The target is the TonB protein from Mycoavidus.

Target sequence: MTTHTIEPSSPPNIAQPNCLLNPPTYPPLSRRREETGTVLISIMIDKHGTIESATIKQSSGFKHLDQAAREAALSSQCRPWLKNGQPIRTTSDIPFIFKLEG

Starting minibinder sequence: RKSVYFLMFFNEGKRYEIYVVIDGKYKYVLPNISEKEAKELIKAFKKNFKEFEKLFKKIKKKQ

The two are predicted to dock like this:
Amino acid sequence: MTTHTIEPSSPPNIAQPNCLLNPPTYPPLSRRREETGTVLISIMIDKHGTIESATIKQSSGFKHLDQAAREAALSSQCRPWLKNGQPIRTTSDIPFIFKLEG
Amino acid sequence: RKSVYFLMFFNEGKRYEIYVVIDGKYKYVLPNISEKEAKELIKAFKKNFKEFEKLFKKIKKKQ
């Protein structure tokens, strides 16, 4: 008989999830317009290691950069995070900084 | 012609890992750094890539 009836309301935030991140594609229009900035993406990683959502926690100020970062995060792959040998749902915050140099 | 740079961080509390991708290739990876080191690297990366490189090498050497 279990005694708990309420699960924790939010998954723990993990600093170094076991993921292979894909770099974003610099949107061609943003590159032409020399748009740069930082996007902070919050990812939700399920107990199977699948990234089930990616949301823009902090915008770069340019919609196409935000979307490029979100798409890169969603296409990335993770392994499940184990707590006491059991896979759990987690979150991670990933900053993507878009910069042009030449 | 301009090269395309991305800097990506993972963080949880006080431990960070930095990835720099240049023209689609991973060029710099630095795991397990402090929040202070991460903030300095972000600041350098945003301003001057040579300053970023100097700082990156200095931190990597300490590890």
């Amino acid at each position: 008989m279990t005694t708990h009836t309420i699960e924790p309301s939010s998954p723990p935030n993990i600093a170094q999830p076991n993921c292979l991140l894909n770099p974003p594609t610099y949107p061609p229009l943003s590159r032409r317009r020399e748009e740069t900035g930082t996007v902070l993406i919050s990812i939700m990683i399920d107990k199977h290691g699948t990234i089930e959502s990616a949301t823009i926690k902090q915008s770069s100020g340019f919609k196409h950069l935000d979307q490029a970062a979100r798409e890169a995060a969603l296409s990335s792959q993770c392994r499940p995070w184990l707590k006491n040998g059991q896979p759990i749902r987690t979150t991670s915050d990933i900053p993507f900084i878009f910069k042009l140099e030449g | 012609r301009k090269s395309v740079y991305f800097l990506m961080f993972f963080n949880e509390g006080k431990r960070y890992e930095i990835y720099v991708v240049i023209d689609g290739k991973y060029k710099y990876v630095l795991p397990n750094i402090s929040e202070k080191e991460a903030k300095e690297l972000i600041k350098a990366f945003k301003k001057n890539f040579k300053e970023f490189e100097k700082l990156f090498k200095k931190i990597k050497k300490k590890q």

All structures and outcomes here come from computation, and none has been measured in an experiment.

## Mutant 1

Problem: How does the starting binder respond to Y5G in its first strand and E17S in its second?

Solution: Predicted binding is weaker, so both substitutions are dropped. Binder Y5 pairs its backbone with target K99 and rests against K99 and E101. The mutant cannot be placed reliably, so its contacts are unknown. Glycine removes the ring and may loosen the strand, although its effect is not separated from that of E17S.

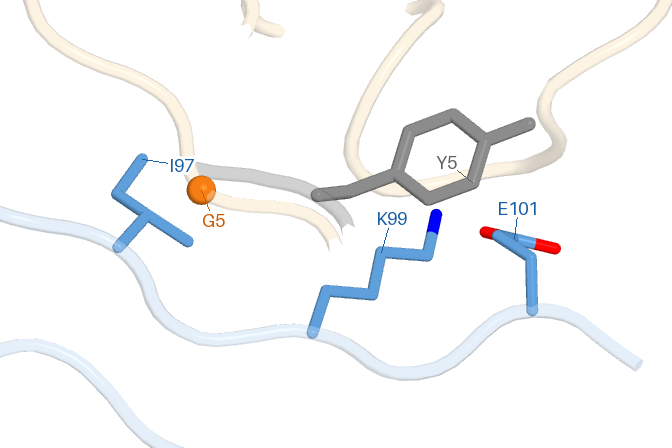
Y5G is shown with the old side chain in gray, the new residue in orange and target I97, K99 and E101 in blue. Dashes in these pictures mark polar contacts in a single prediction; only those that persist from model to model count as bonds in the text.

## Mutant 2

Problem: What does N11Q, in the first strand, do to the starting binder?

Solution: The mutant comes out far ahead in the prediction and becomes the current lead. N11 has no lasting target contact, whereas the longer Q11 grazes target A15 and Q16. Binder M8 gains contact with target L21, while binder R1 nears the similarly charged target R31. These modest changes do not readily explain so large a gain.

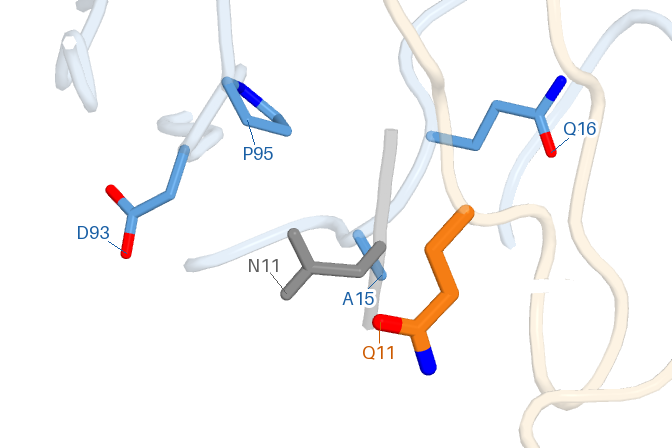
N11Q is shown with target A15, Q16, D93 and P95.

## Mutant 3

Problem: How does R15K, in the second strand, compare with the current lead?

Solution: It comes out behind in the prediction, and R15 stays. Both side chains are positive, and neither engages the target consistently. Binder K46 loses contact with target I97, so the effect may be indirect.

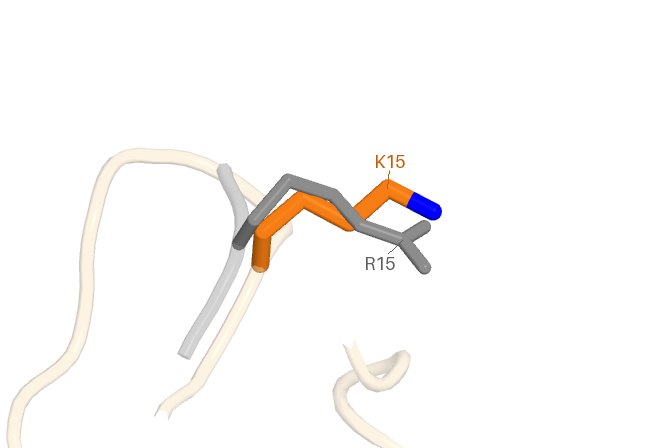
R15K is shown with no target residue near enough to draw.

## Mutant 4

Problem: What follows from R1K at the binder's N-terminus, F10Y in the first strand and E17W in the second?

Solution: Predicted binding weakens, and none is kept. K1 brushes target G102, where R1 sits near target R31. With its added hydroxyl, Y10 lies against target C19 instead of I94, while position 17 still has no regular partner. No single substitution can be blamed.

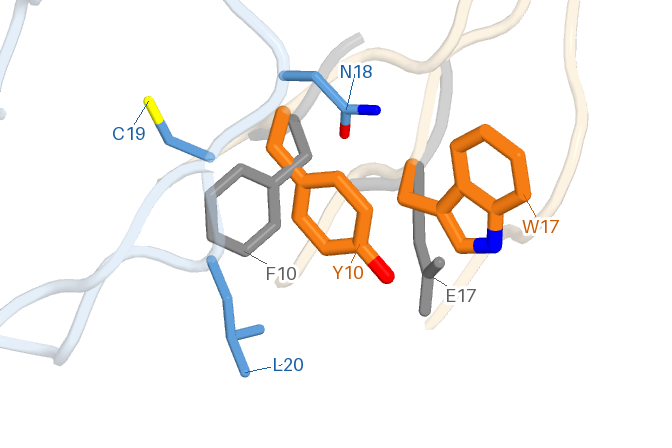
F10Y and E17W are shown with target N18, C19 and L20, with the old binder superimposed on the new pose.

## Mutant 5

Problem: F45Y adds a hydroxyl to a ring in the binder's first helix. What is the result?

Solution: Predicted binding is far weaker, so F45 stays. Phenylalanine sits against target I97 and K99 and hydrogen-bonds to K99 through its backbone. The mutant has no trustworthy bound structure, but a hydroxyl may be hard to accommodate beside I97 and the hydrocarbon stem of K99.

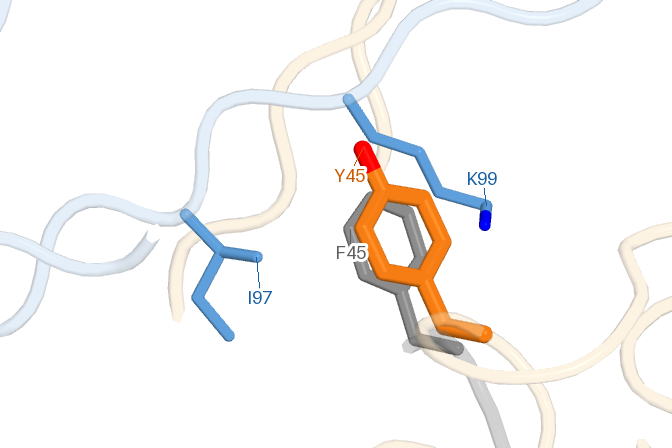
F45Y is shown with target I97 and K99.

## Mutant 6

Problem: How does the binder fare with R1I, first-strand F6L and E17D together?

Solution: It falls far behind in the prediction, and the current lead stands. F6 touches target P23, P24, Y26 and F98. L6 keeps the prolines but exchanges Y26 and F98 for F96, and binder M8 loses target P23. This rearranged packing may outweigh a new hydrogen bond from D17 to target Q16 and the removal of a positive charge near target R31.

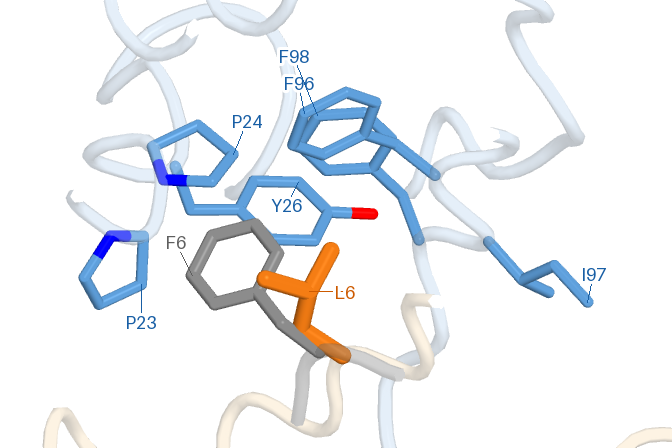
F6L is shown with target P23, P24, Y26, F96, I97 and F98.

## Mutant 7

Problem: What happens with S3K and E12M, toward opposite ends of the first strand?

Solution: The pair gives weaker predicted binding and is discarded. K3 preserves the backbone pairing with target E101. M12 meets target W81, whereas E12 lies against Q16, and binder Y19 gains a hydrogen bond to the backbone of target C19. The hydrophobic methionine may draw the binder into a less favorable position, but it is not tested alone.

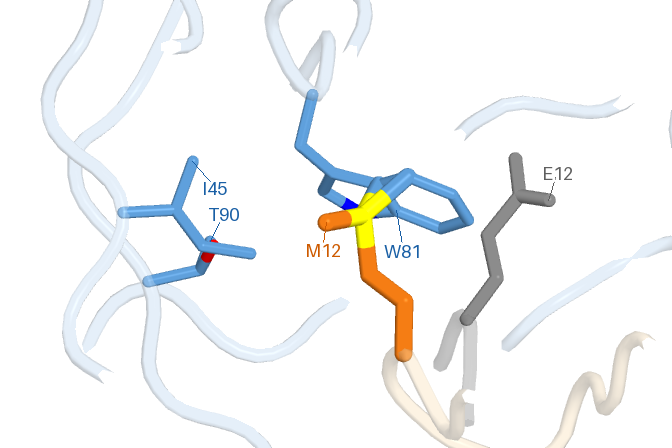
E12M is shown with target I45, W81 and T90, with the old binder superimposed on the new pose.

## Mutant 8

Problem: Where do the first-strand substitutions S3R and F9L leave the design?

Solution: It comes out ahead in the prediction, and both enter the current lead. R3 keeps the backbone pairing with target E101. L9 touches target P95 as F9 does, and adds a backbone hydrogen bond to it. Binder K2 and I42 gain packing with target E34 and I97, respectively, and binder Y19 bonds to the backbone of target C19. Removing the ring may let the strands pair more closely, though S3R could also contribute.

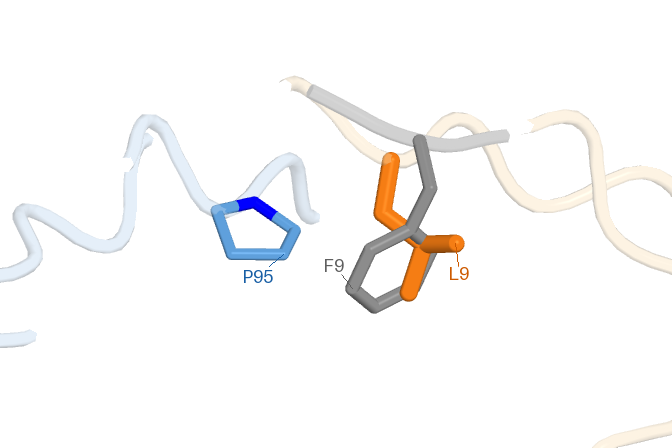
F9L is shown with target P95.

## Mutant 9

Problem: What is the effect of K2N with E12I, both in the first strand?

Solution: Predicted binding is much weaker, and neither is retained. N2 keeps the backbone hydrogen bond to target R31 but loses lysine's salt bridge with E34 and its contact with G102. Position 12 moves from target A15 and Q16 to N18 and W81, and binder M8 loses target N22. The missing charge pair is a plausible cause, but so is the shift at position 12.

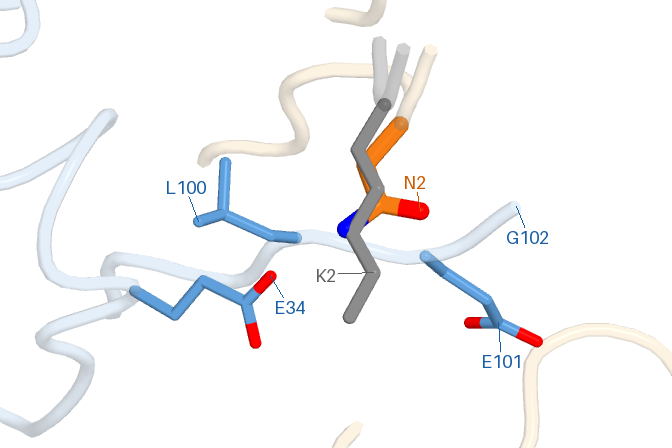
K2N is shown with target E34, L100, E101 and G102.

## Mutant 10

Problem: How does the current lead respond to V4Y in its first strand?

Solution: The prediction puts this mutant far behind, so V4 stays. Both side chains lie against target Y26 and R31. With tyrosine, however, binder K2 loses its backbone hydrogen bond to target R31, and binder M8 loses target N22. The bulky ring probably displaces the strand.

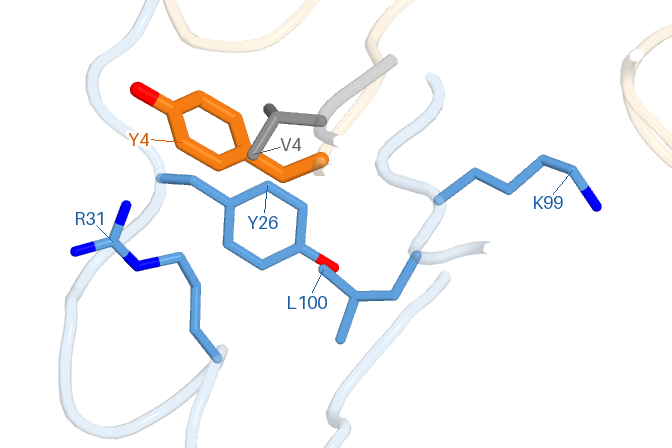
V4Y is shown with target Y26, R31, K99 and L100.

## Mutant 11

Problem: F6Q replaces a first-strand ring with an amide. What does that do?

Solution: Predicted binding is about the same, and the current lead stays. Q6 gives up target P23 but holds on to Y26 and F98, and hydrogen-bonds to the backbone of P24. The binder's own Y26 picks up target P23. These gains may offset the loss of binder K2's packing with target E34 and binder K46's backbone bond to target K99. Position 6 apparently need not be aromatic.

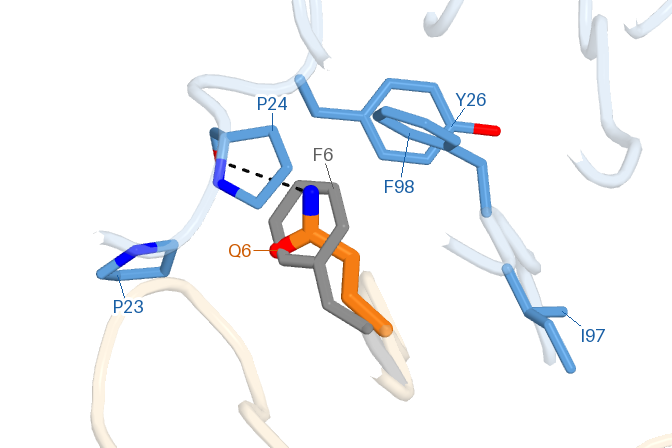
F6Q is shown with target P23, P24, Y26, I97 and F98.

## Mutant 12

Problem: What comes of combining K2V in the first strand with K47N in the first helix?

Solution: The combination lands far behind in the prediction and is dropped. K2 forms a salt bridge with target E34, whereas K47 only skims target K99. The mutant's placement is too uncertain to assign contacts. As in mutant 9, losing the charge at position 2 is a likely cause, again without being isolated.

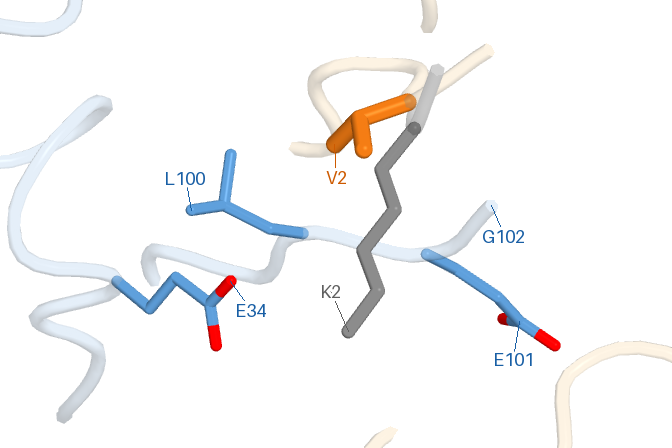
K2V is shown with target E34, L100, E101 and G102.

## Mutant 13

Problem: How do F6I and F10Q, both in the first strand, perform together?

Solution: Predicted binding is stronger, making this the current lead. I6 retains target P24, Y26 and F98, leaving P23 to binder Y26. Where F10 touches target C19 and I94, Q10 lies against P17 and C19 and hydrogen-bonds to the backbones of N18 and C19. An amide plausibly suits this loop's available backbone groups, though the credit belongs to the pair. The gain comes despite binder M8 losing target N22, and binder Y19 and K46 losing their hydrogen bonds to the target.

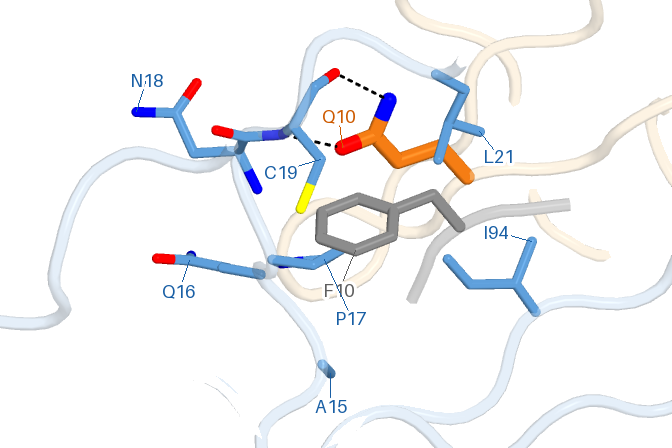
F10Q is shown with target A15, Q16, P17, N18, C19, L21 and I94.

## Mutant 14

Problem: What results from L7V in the first strand and F45W in the first helix?

Solution: Far weaker binding is predicted, so both are set aside. L7 pairs its backbone with target I97, and both L7 and F45 rest against that residue. No dependable complex emerges for the mutant. Shortening one side chain while enlarging the other may spoil the fit around I97, in keeping with the result for F45Y.

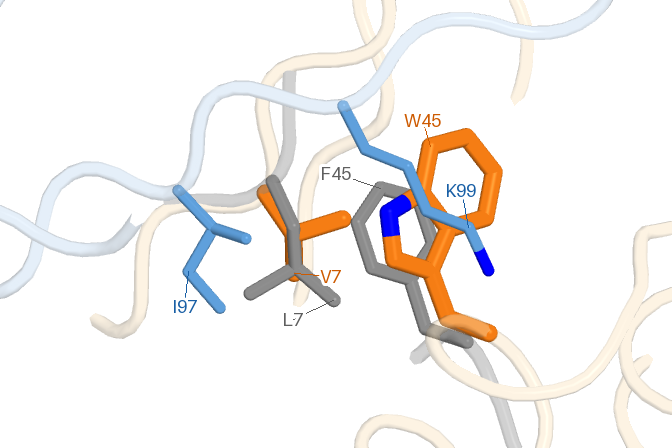
L7V and F45W are shown with target I97 and K99.

## Mutant 15

Problem: How does the binder fare with N-terminal R1S plus first-strand V4E and E12F?

Solution: It moves ahead in the prediction, and all three join the current lead. E4 keeps valine's contacts with target Y26, R31 and L100 and adds a salt bridge to R31. S1 lightly touches target R31 and G102 without arginine's positive side chain. F12 gives up a backbone bond to target A15 but extends from Q16 across P17 and N18, and binder Q10 gains target L21. Better charge matching and broader loop packing may both help.

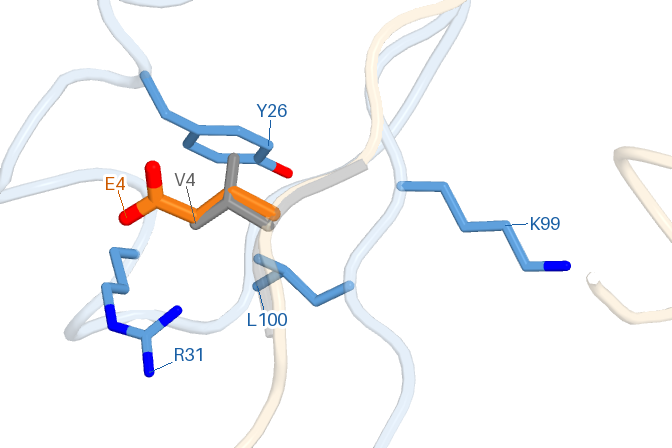
V4E is shown with target Y26, R31, K99 and L100.

## Mutant 16

Problem: L9G removes a side chain from the first strand. What follows?

Solution: Predicted binding is essentially unchanged, and L9 stays. Glycine loses the packing against target P95 but preserves the backbone hydrogen bond, suggesting that the backbone matters most here.

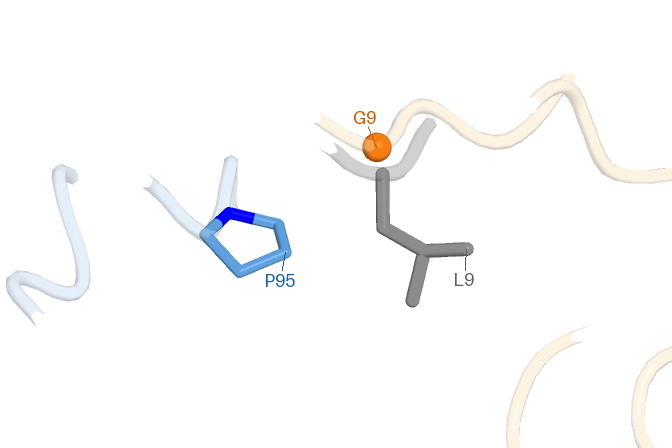
L9G is shown with target P95.

## Mutant 17

Problem: What do first-strand M8N and F12H do alongside second-strand E17D?

Solution: The mutant is roughly level in the prediction and is not adopted. M8 touches target L21, P23, P24 and F96, while N8 keeps only F96. H12 retains only target N18, and D17 merely brushes target P17 and N18, where E17 rests against P17. Binder V21 gains target P24, but binder Q10 and I42 lose target L21 and I97, respectively. The contacts do not explain why so much lost packing costs so little.

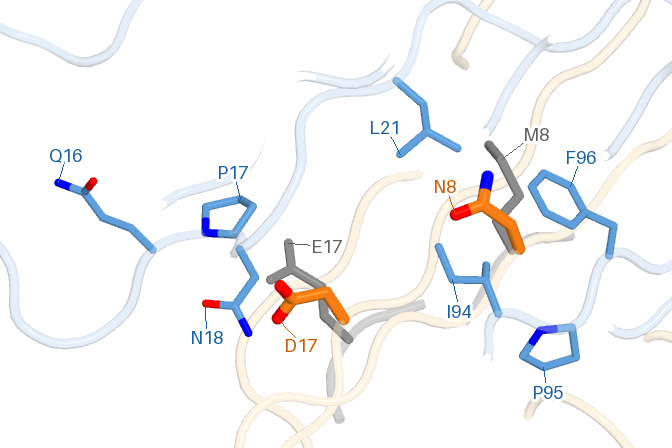
M8N and E17D are shown with target Q16, P17, N18, L21, I94, P95 and F96.

## Mutant 18

Problem: How do L9E in the first strand and E17M in the second affect the design?

Solution: The prediction shows little difference, so the current lead remains. E9 preserves leucine's backbone bond and packing with target P95, and M17 touches target P17 as glutamate does. Binder Q10 gains target P17 and a bond to the N18 backbone, while binder F12 trades target N18 for A15. Both substituted positions seem tolerant of a change in charge.

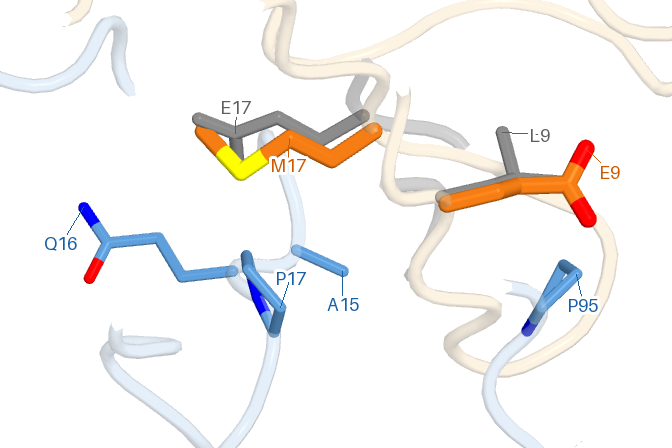
L9E and E17M are shown with target A15, Q16, P17 and P95.

## Mutant 19

Problem: What is the effect of R3H in the first strand?

Solution: Binding is predicted to be about as strong, and R3 is kept. Either residue pairs with target E101 through its backbone, which probably explains the tolerance. Binder K46 loses contact with target I97 at no evident cost, so that loss alone is unlikely to explain mutant 3.

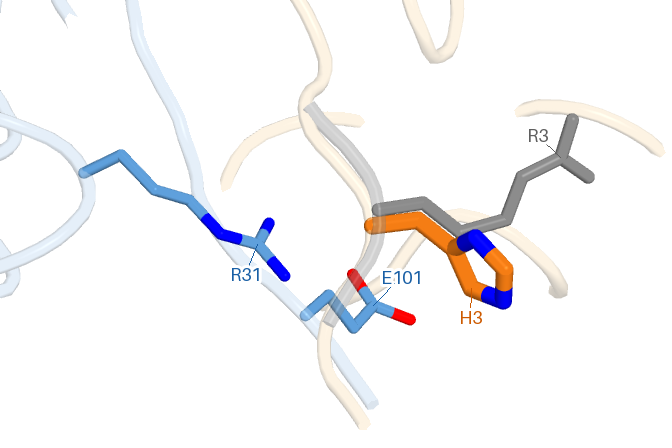
R3H is shown with target R31 and E101.

## The resulting design

The best design is mutant 15, which carries R1S, S3R, V4E, F6I, F9L, F10Q, N11Q and E12F. Its predicted binding is far stronger than the starting binder's, and its interface is modelled with confidence.

Final sequence: SKREYILMLQQFGKRYEIYVVIDGKYKYVLPNISEKEAKELIKAFKKNFKEFEKLFKKIKKKQ

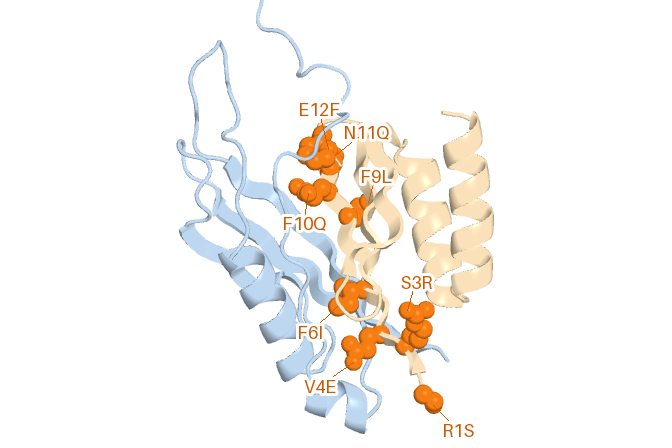
The final complex is shown with the target in pale blue, the binder in pale orange and the side chains that differ from the start as orange spheres.

The predictions favor a binder whose first strand pairs with the target's, joining the backbones of binder positions 3, 5, 7 and 9 to target E101, K99, I97 and P95. Positions 3 and 9 accept varied side chains, although phenylalanine at 9 lacks the backbone bond. Binder Y5, L7 and F45 are best kept for their packing around target I97 and K99, with the clearest evidence for F45.

Near the start of the strand, the predictions favor complementary charges: lysine at binder position 2 for target E34, and glutamate at 4 for target R31. Position 6 can be phenylalanine, isoleucine or glutamine, each of which reaches target Y26 and F98. Along the target loop from A15 to L21, the favored binder residues are Q10 for hydrogen bonding to the backbone, F12 for packing, and Q11, the only substitution to give a gain when tested alone.

The predictions argue against tyrosine at binder position 4 or 45 and lysine at 15. With less certainty, because these changes come in combinations, they also disfavor removing K2, glycine at 5, leucine at 6, valine at 7, tryptophan at 45, and methionine or isoleucine at 12, both of which turn toward target W81.